# Reading a nanobody interface, mutation by mutation

The target is a secretion system C-terminal sorting domain-containing protein from Chryseobacterium, possibly just one domain of it: MNTVNQTDILIYPNPVKSILNVKNVSKKAKYTIYSAAGQVISSGVILNNKIDVSRLINGLYVIDIDDVQGTAQRKFIKE

The starting binder is a nanobody: QVQLAETGGGLVQPGGARTLSCAASESISSFLLMGWYRQAPGKPRELVAEIFAGGMKFYGDSLKGRFTISRDNAANTVNLQMNNLAPEDTALYYCNAIRQEGGKVKRYWGQGTQVTVSS

Computed backbone of the complex, before any changes:
Amino acid sequence: MNTVNQTDILIYPNPVKSILNVKNVSKKAKYTIYSAAGQVISSGVILNNKIDVSRLINGLYVIDIDDVQGTAQRKFIKE
Amino acid sequence: QVQLAETGGGLVQPGGARTLSCAASESISSFLLMGWYRQAPGKPRELVAEIFAGGMKFYGDSLKGRFTISRDNAANTVNLQMNNLAPEDTALYYCNAIRQEGGKVKRYWGQGTQVTVSS
């Protein structure tokens, strides 16, 4: 019995200014970024292991990553 | 001036339970994130649990589902329920809060409360 485990997904840098790198995801991985208050800020497909966050206001965020092998949730600081 | 005060620490037997509370000098609704870290002697400080303003929760990897974080707006506290405690849970537990101030994310810490798990 195999359970898909996404605990090896890494995001960096944290804090981030412009580009959030996402390591250990497939080419089909999707993301959703939430504010600390839980509002959806943006979503899309992760292209080239990168997400452009340059237009986010400074603050604390949560990113959900939904991939073929499972899901992961990570926090990051935009500055 | 933000102040965070932890209560609920002390000596507990293995398998026991304990609730930690963190009272804040300002409304807990003013923080983006509040939570708990712990530090055992000779080890780095590590995440135990945190709760975002919107209610999303994060837990440290080593807790095996034994801990629950919650927010009590009426008491203006963030609470950590700890169950099935083991000697490896012995540590100084710190309340932590994060707030946006002047375009910067600022982190606040309490003084810590000791939890000691021993037979």

The site centers on the target's strand residues Leu60, Val62 and Gln73 to Lys75, bordered by loops carrying Ala36 and Asn58. The nanobody reaches it with three binding loops, CDR1 to CDR3, and numbering runs sequentially along each chain. Nothing here is measured: the structures are predictions, and every statement about binding is inferred from them.

Each variant is built on the running best and compared with it. Mutated residues always belong to the binder.

## The Leu60 patch and its border

What happens with Leu32Tyr in CDR1 and Phe52Arg in CDR2, where both original residues lie against the target's Ala36 and Leu60, and Phe52 also reaches Val62 and Lys75? The predicted loss is large, and no reliable pose emerges. Arginine would put a positive charge on a greasy patch beside a lysine, though the bulkier tyrosine may also matter.

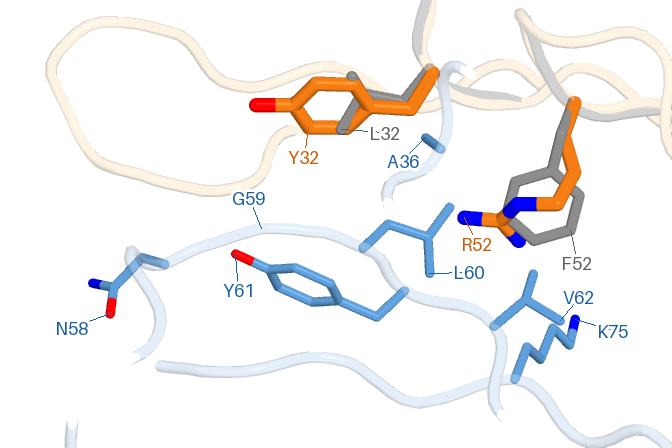
Phe52Arg and Leu32Tyr laid onto the earlier pose near target Ala36, Leu60, Val62 and Lys75, with old side chains gray, new ones orange and target residues blue. These views use one predicted model apiece and draw its polar contacts as dashes; some don't hold up in repeat predictions, and the text doesn't count them.

How about Leu33His with Val105Met, given that Leu33 rests on the target's Leu60 and Val105, in CDR3, on Gly59 and Ile77? Predicted affinity decreases sharply, leaving the binding mode uncertain. Either a polar ring or a longer chain could disturb these hydrophobic contacts.

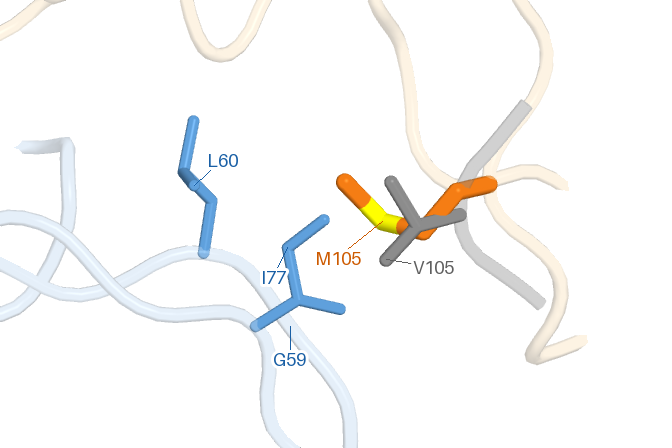
Val105Met beside target Gly59, Leu60 and Ile77.

Can Phe52His and Gly54Tyr stand in for the central phenylalanine and a glycine whose backbone hydrogen-bonds to that of the target's Ala36? This is a much poorer predicted binder, with no trustworthy pose. Histidine offers less hydrophobic surface, and tyrosine may crowd the backbone contact.

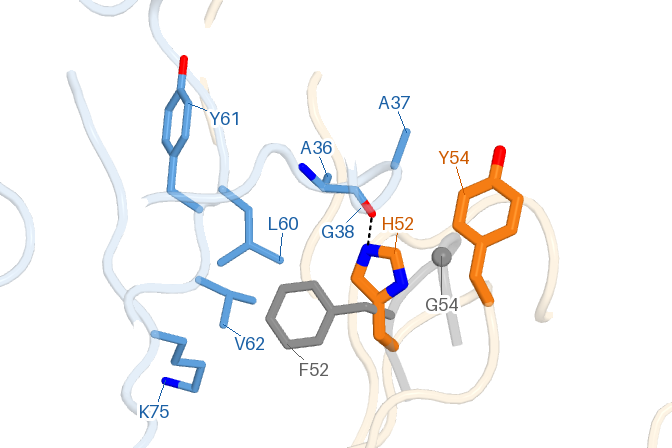
Phe52His and Gly54Tyr near target Ala36, Leu60, Val62 and Lys75.

## CDR2 and the Gln73 to Lys75 strand

In CDR2, Glu50 forms a salt bridge with the target's Lys75, and Met56 leans on Val62. What do Glu50Ile and Met56Phe do? The variant underperforms badly in silico and cannot be placed with confidence. Losing the charge pair is a plausible cause, although the rigid ring at 56 could contribute.

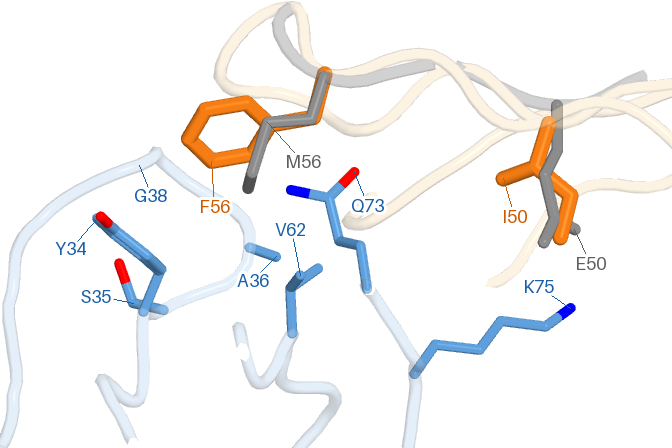
Met56Phe and Glu50Ile laid onto the earlier pose near target Tyr34, Val62 and Lys75.

What of Lys57Pro and Phe58Met, where the lysine only grazes the target's Gln73 and the phenylalanine covers Val62, Gln73 and Arg74? Predicted affinity is about unchanged, so the starting design stays. Pro57 still grazes Gln73, Met58 keeps Gln73 and Arg74 but leaves Val62, and the binder's Leu33 picks up Lys75. A ring at 58 seems dispensable.

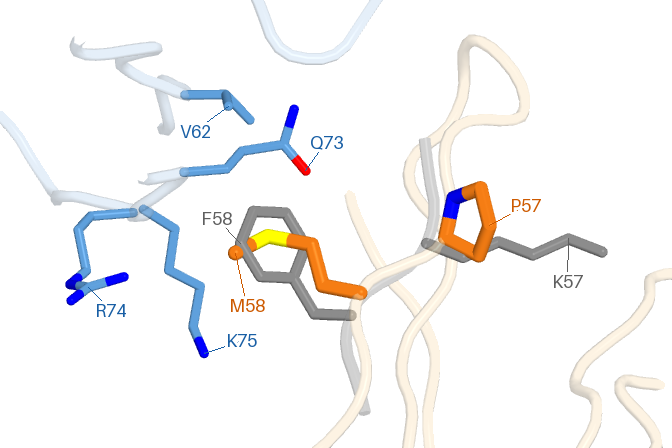
Phe58Met and Lys57Pro by target Val62, Gln73, Arg74 and Lys75.

How do Met56Leu and Val105Ala fare, replacing residues that touch the target's Val62 and its Gly59 and Ile77, respectively? They bring a predicted loss. Leu56 holds Val62 and adds Gln73, while Ala105 makes no lasting contact, so the shortened CDR3 side chain is the likelier cause.

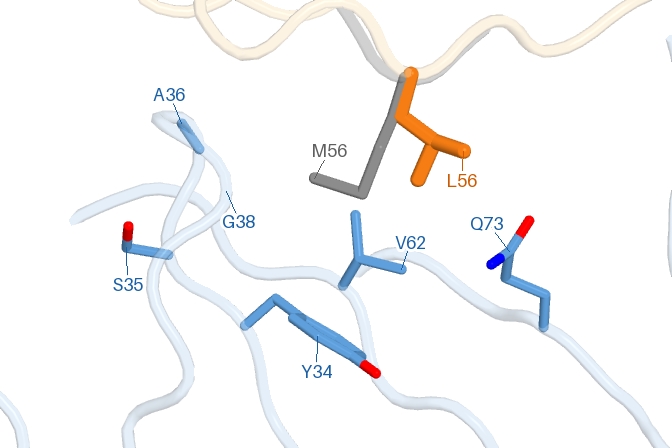
Met56Leu near target Tyr34, Val62 and Gln73.

## The Asn58 loop and the flanks of the site

Gly103 in CDR3 hydrogen-bonds through its backbone to the target's Asn58. What follows when Gly103Lys joins Glu50Phe, at the salt bridge to Lys75? Predicted affinity decreases steeply, and no dependable pose is found. The charge pair is gone again, and a side chain at 103 might also strain the loop.

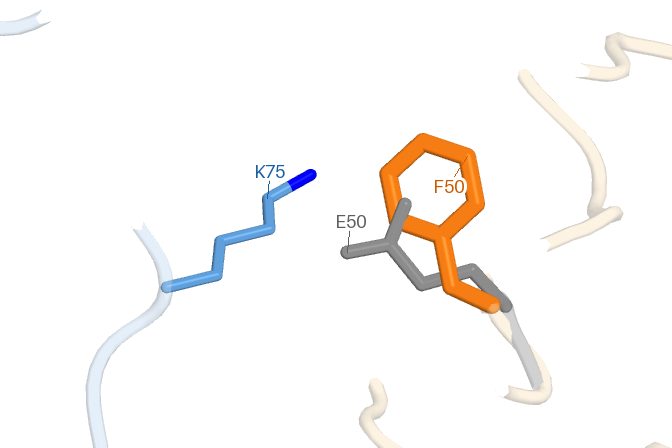
Glu50Phe laid onto the earlier pose beside target Lys75.

What comes of Ala53Ser and Gln100Leu, when the alanine just brushes the target's Ala36 and the glutamine hydrogen-bonds to the backbone of Asn58? The variant is a better predicted binder and becomes the running best. Ser53 hydrogen-bonds to the Ala36 backbone, and Leu100 nestles against Asn58. The binder's Met56 gains Tyr34, while Phe58 trades Arg74 for Lys75. The new bond, the new packing or both could be responsible.

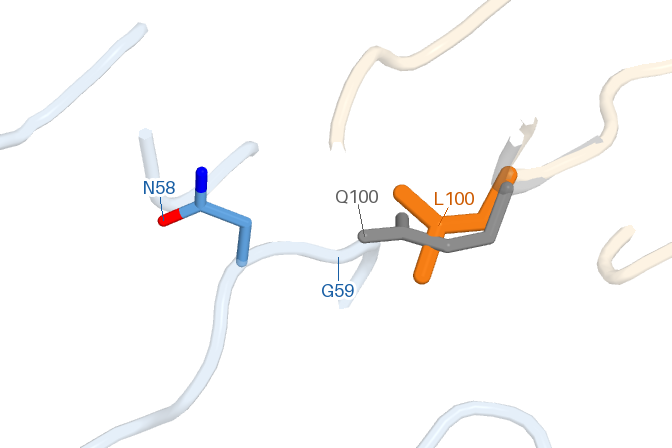
Gln100Leu beside target Asn58 and Gly59.

Lys57 now has no persistent contact, and Phe58 lies on the target's Val62, Gln73 and Lys75. Where do Lys57Ile and Phe58Met lead? They give a predicted gain, and both are carried forward. Ile57 skims Gln73, Met58 spans Val62 and Gln73 through Lys75, and the binder's framework residue Tyr37 gains a hydrogen bond to Lys75. Flexible methionine may follow the strand more closely, but its earlier pairing with proline was neutral, so Ile57 or the changed background probably matters too.

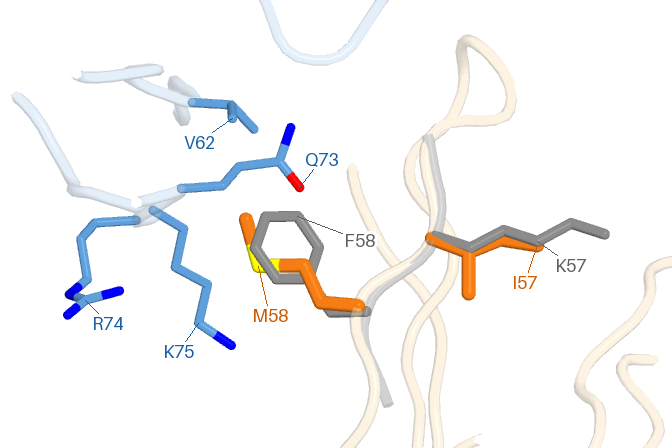
Phe58Met and Lys57Ile along target Val62, Gln73, Arg74 and Lys75.

What about Leu33Ser, Lys104Ala and Arg107Gln? Leu33 touches the target's Leu60 and Lys75, Lys104 makes no stable contact, and Arg107 sits near the like-charged Lys75. The variant outperforms in silico and takes over as the running best. Ser33 and Gln107 lightly brush Leu60 and Ile77, respectively, and Ala104 remains out of contact. The binder's Ile98 gains Leu60 and Met56 gains Ala36, while Met58 loses Val62. Reduced repulsion from Lys75 is a reasonable explanation, though no mutation is tested alone.

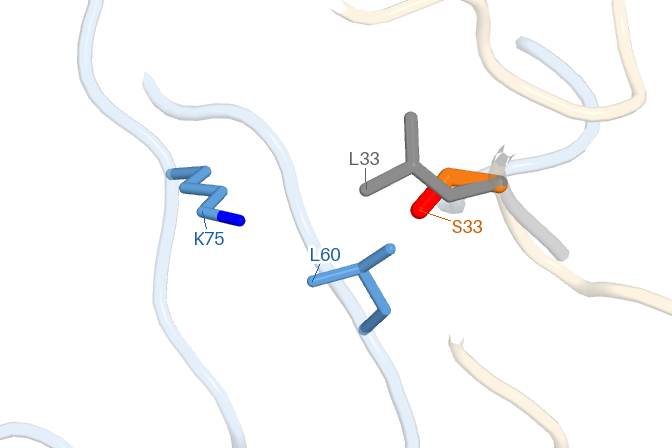
Leu33Ser near target Leu60 and Lys75.

## Around Lys75 and the Ala36 backbone

How does the design respond to Ser33Val and Glu50Tyr, which alter a faint contact with the target's Leu60 and the salt bridge to Lys75? The predicted loss is large. The nanobody adopts another pose, with Val33 on Tyr34 and Tyr50 on Gly38, suggesting that the salt bridge helps set its orientation.

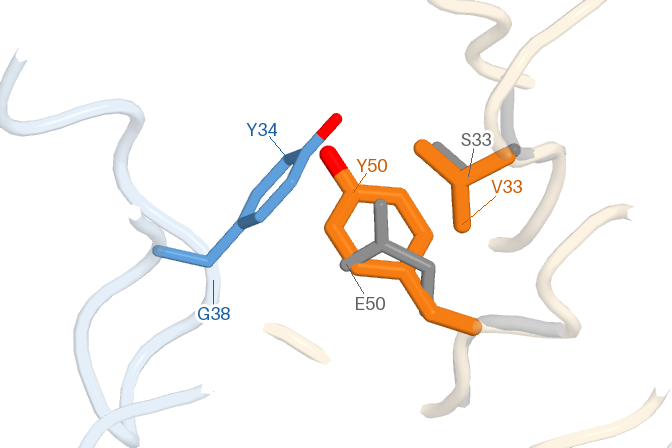
Glu50Tyr and Ser33Val near target Tyr34 and Gly38, with the old binder laid onto the new pose.

Leu32 covers the target's Ala36, Gly59 and Leu60, Gly54 bonds to the Ala36 backbone, and Met58 lines Gln73 to Lys75. What is the effect of Leu32Ile, Gly54Ser and Met58Leu? Predicted affinity decreases greatly. Ile32 keeps only Leu60 and Leu58 loses Arg74, though Ser54 bonds to the Ala36 backbone and touches Ala37. The binder's Phe52, Met56 and Leu100 also shed contacts, apparently outweighing a new salt bridge from its Asp61 to Arg74. Even conservative swaps can loosen a close fit.

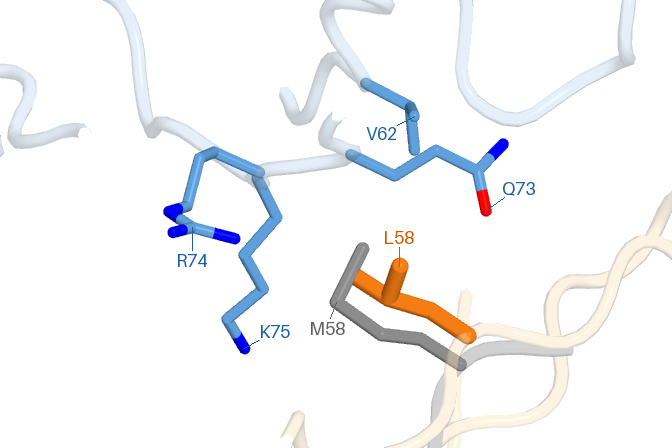
Met58Leu beside target Gln73, Arg74 and Kys75's neighbor Val62.

And Gly54Ile, Met58Ser and Ile98His, whose original residues meet the target's Ala36 backbone, Gln73 to Lys75, and Leu60, respectively? The result is a far poorer predicted binder with no convincing pose. Crowding at 54 and lost hydrophobic packing at 58 and 98 are all candidates.

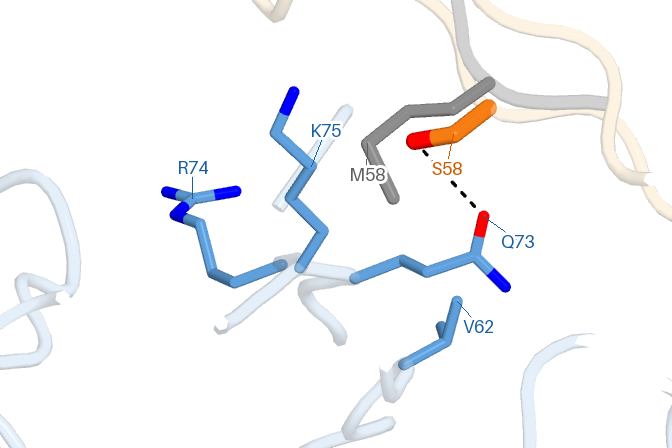
Met58Ser near target Val62, Gln73, Arg74 and Lys75.

What if Glu50Tyr, Ser53Gly and Gly103Leu replace the salt bridge partner of the target's Lys75 and the residues hydrogen-bonded to Ala36 and Asn58? The variant underperforms by a wide margin in silico. In a different pose, Tyr50 meets Tyr34, Gly53 grazes Thr71 and Gln73, and Leu103 grazes Ser43 and Val45. With these polar anchors gone, little may be left to hold the original orientation.

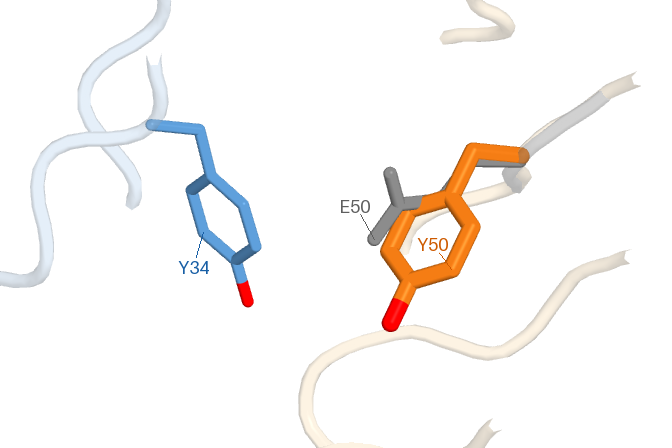
Glu50Tyr by target Tyr34, with the old binder laid onto the new pose.

How do Ser33Tyr, Ile57Tyr and Met58Gln perform, when Ser33 and Ile57 only skim the target's Leu60 and Gln73, and Met58 runs along Gln73 to Lys75? They produce a large predicted loss. Tyr33 contacts Leu60 and hydrogen-bonds to Lys75, Tyr57 holds no contact, and Gln58 touches and bonds to Gln73 alone. The binder's Glu50 loses its packing against Lys75, so the new hydrogen bonds may come at the cost of more useful contacts.

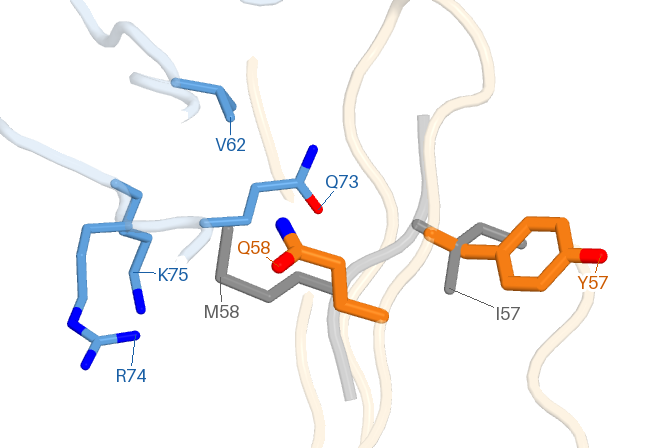
Met58Gln and Ile57Tyr near target Gln73, Arg74 and Lys75.

## The Ala36 and Asn58 edges

What do Leu32Tyr and Gly54Ile do together, with the leucine on the target's Ala36, Gly59 and Leu60 and the glycine bonded to the Ala36 backbone? Predicted affinity decreases drastically, and the pose is unresolved. Both add bulk near Ala36, where room is probably scarce.

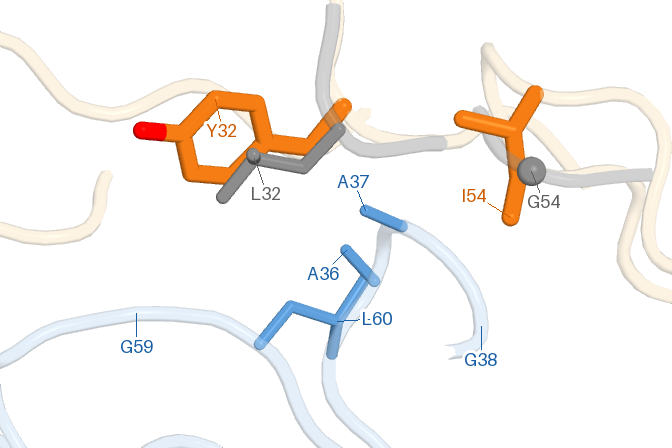
Leu32Tyr and Gly54Ile around target Ala36, Gly59 and Leu60.

Ser53 bonds to the backbone of the target's Ala36, Met56 touches Tyr34, Ala36 and Val62, and Leu100 rests on Asn58. How do Ser53Ala, Met56Ile and Leu100Ala compare? The variant is a poorer predicted binder. Ala53 bonds to Ala36 through its own backbone, but Ile56 loses Ala36 and Ala100 makes no firm contact. Thinner packing at the edges is the likely reason.

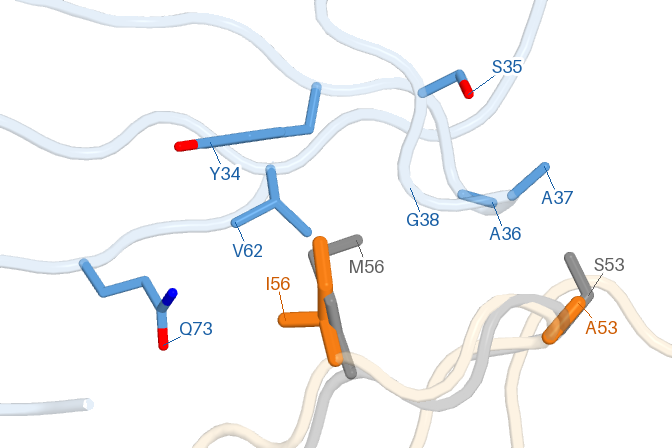
Met56Ile and Ser53Ala near target Tyr34, Ala36 and Val62.

What about rings in place of two leucines, Leu32Tyr at the target's Ala36, Gly59 and Leu60, and Leu100Phe at Asn58? The predicted loss is severe, with no credible pose. Every variant carrying Tyr32 ends this way, which suggests it is too large, though it always has a companion mutation.

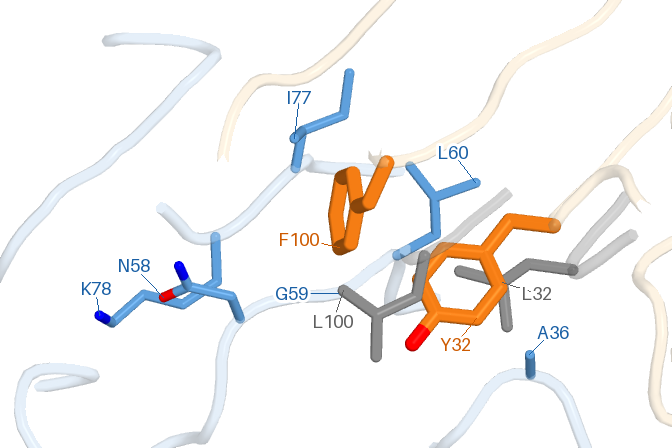
Leu32Tyr and Leu100Phe near target Ala36, Asn58, Gly59 and Leu60.

What results from Ile57Ser, Met58Asp and Leu100Tyr, replacing a light touch on the target's Gln73, packing along Gln73 to Lys75, and packing on Asn58? This variant underperforms heavily in silico and yields no reliable pose. Aspartate might seem suited to Arg74 and Lys75, but it lacks methionine's nonpolar reach, and the ring at 100 may fit poorly too.

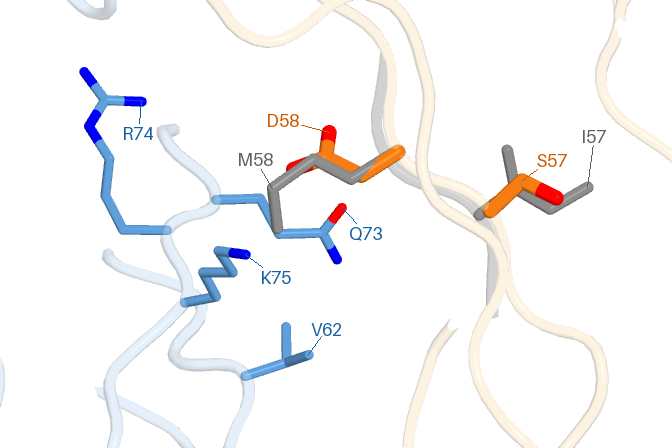
Met58Asp and Ile57Ser laid onto the earlier pose by target Gln73, Arg74 and Lys75.

## What the target asks of a binder

The best design overall carries Leu33Ser, Ala53Ser, Lys57Ile, Phe58Met, Gln100Leu, Lys104Ala and Arg107Gln. It is a far better predicted binder than the start, with a confidently modelled interface: QVQLAETGGGLVQPGGARTLSCAASESISSFLSMGWYRQAPGKPRELVAEIFSGGMIMYGDSLKGRFTISRDNAANTVNLQMNNLAPEDTALYYCNAIRLEGGAVKQYWGQGTQVTVSS

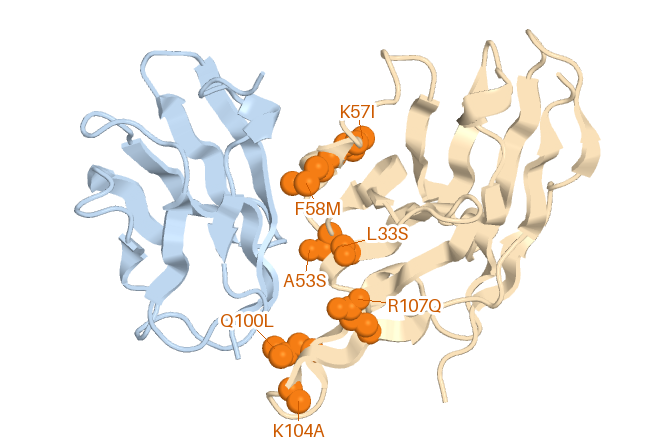
The whole final complex, with the target pale blue, the binder pale orange and side chains that differ from the start as orange spheres.

Because mutations come in groups, each preference is an inference. The predictions favor hydrophobic cover over the target's Ala36, Leu60 and Val62, supplied by the binder's Leu32, Phe52, Met56 and Ile98. They also favor a long, flexible Met58 along Gln73 to Lys75, and medium aliphatic side chains at 100 and 105 against Asn58, Gly59 and Ile77.

Around that packing, the favored polar anchors are the binder's Glu50 and Tyr37 on Lys75, Ser53 and Gly54 on the Ala36 backbone, and Gly103 on Asn58, with a small serine at 33. The predictions argue against losing the acid at 50, adding side chains at 54 or 103, placing rings at 32 or 100, making 52 or 58 polar, trimming 100 or 105 to alanine, and leaving positive charge near the target's Lys75.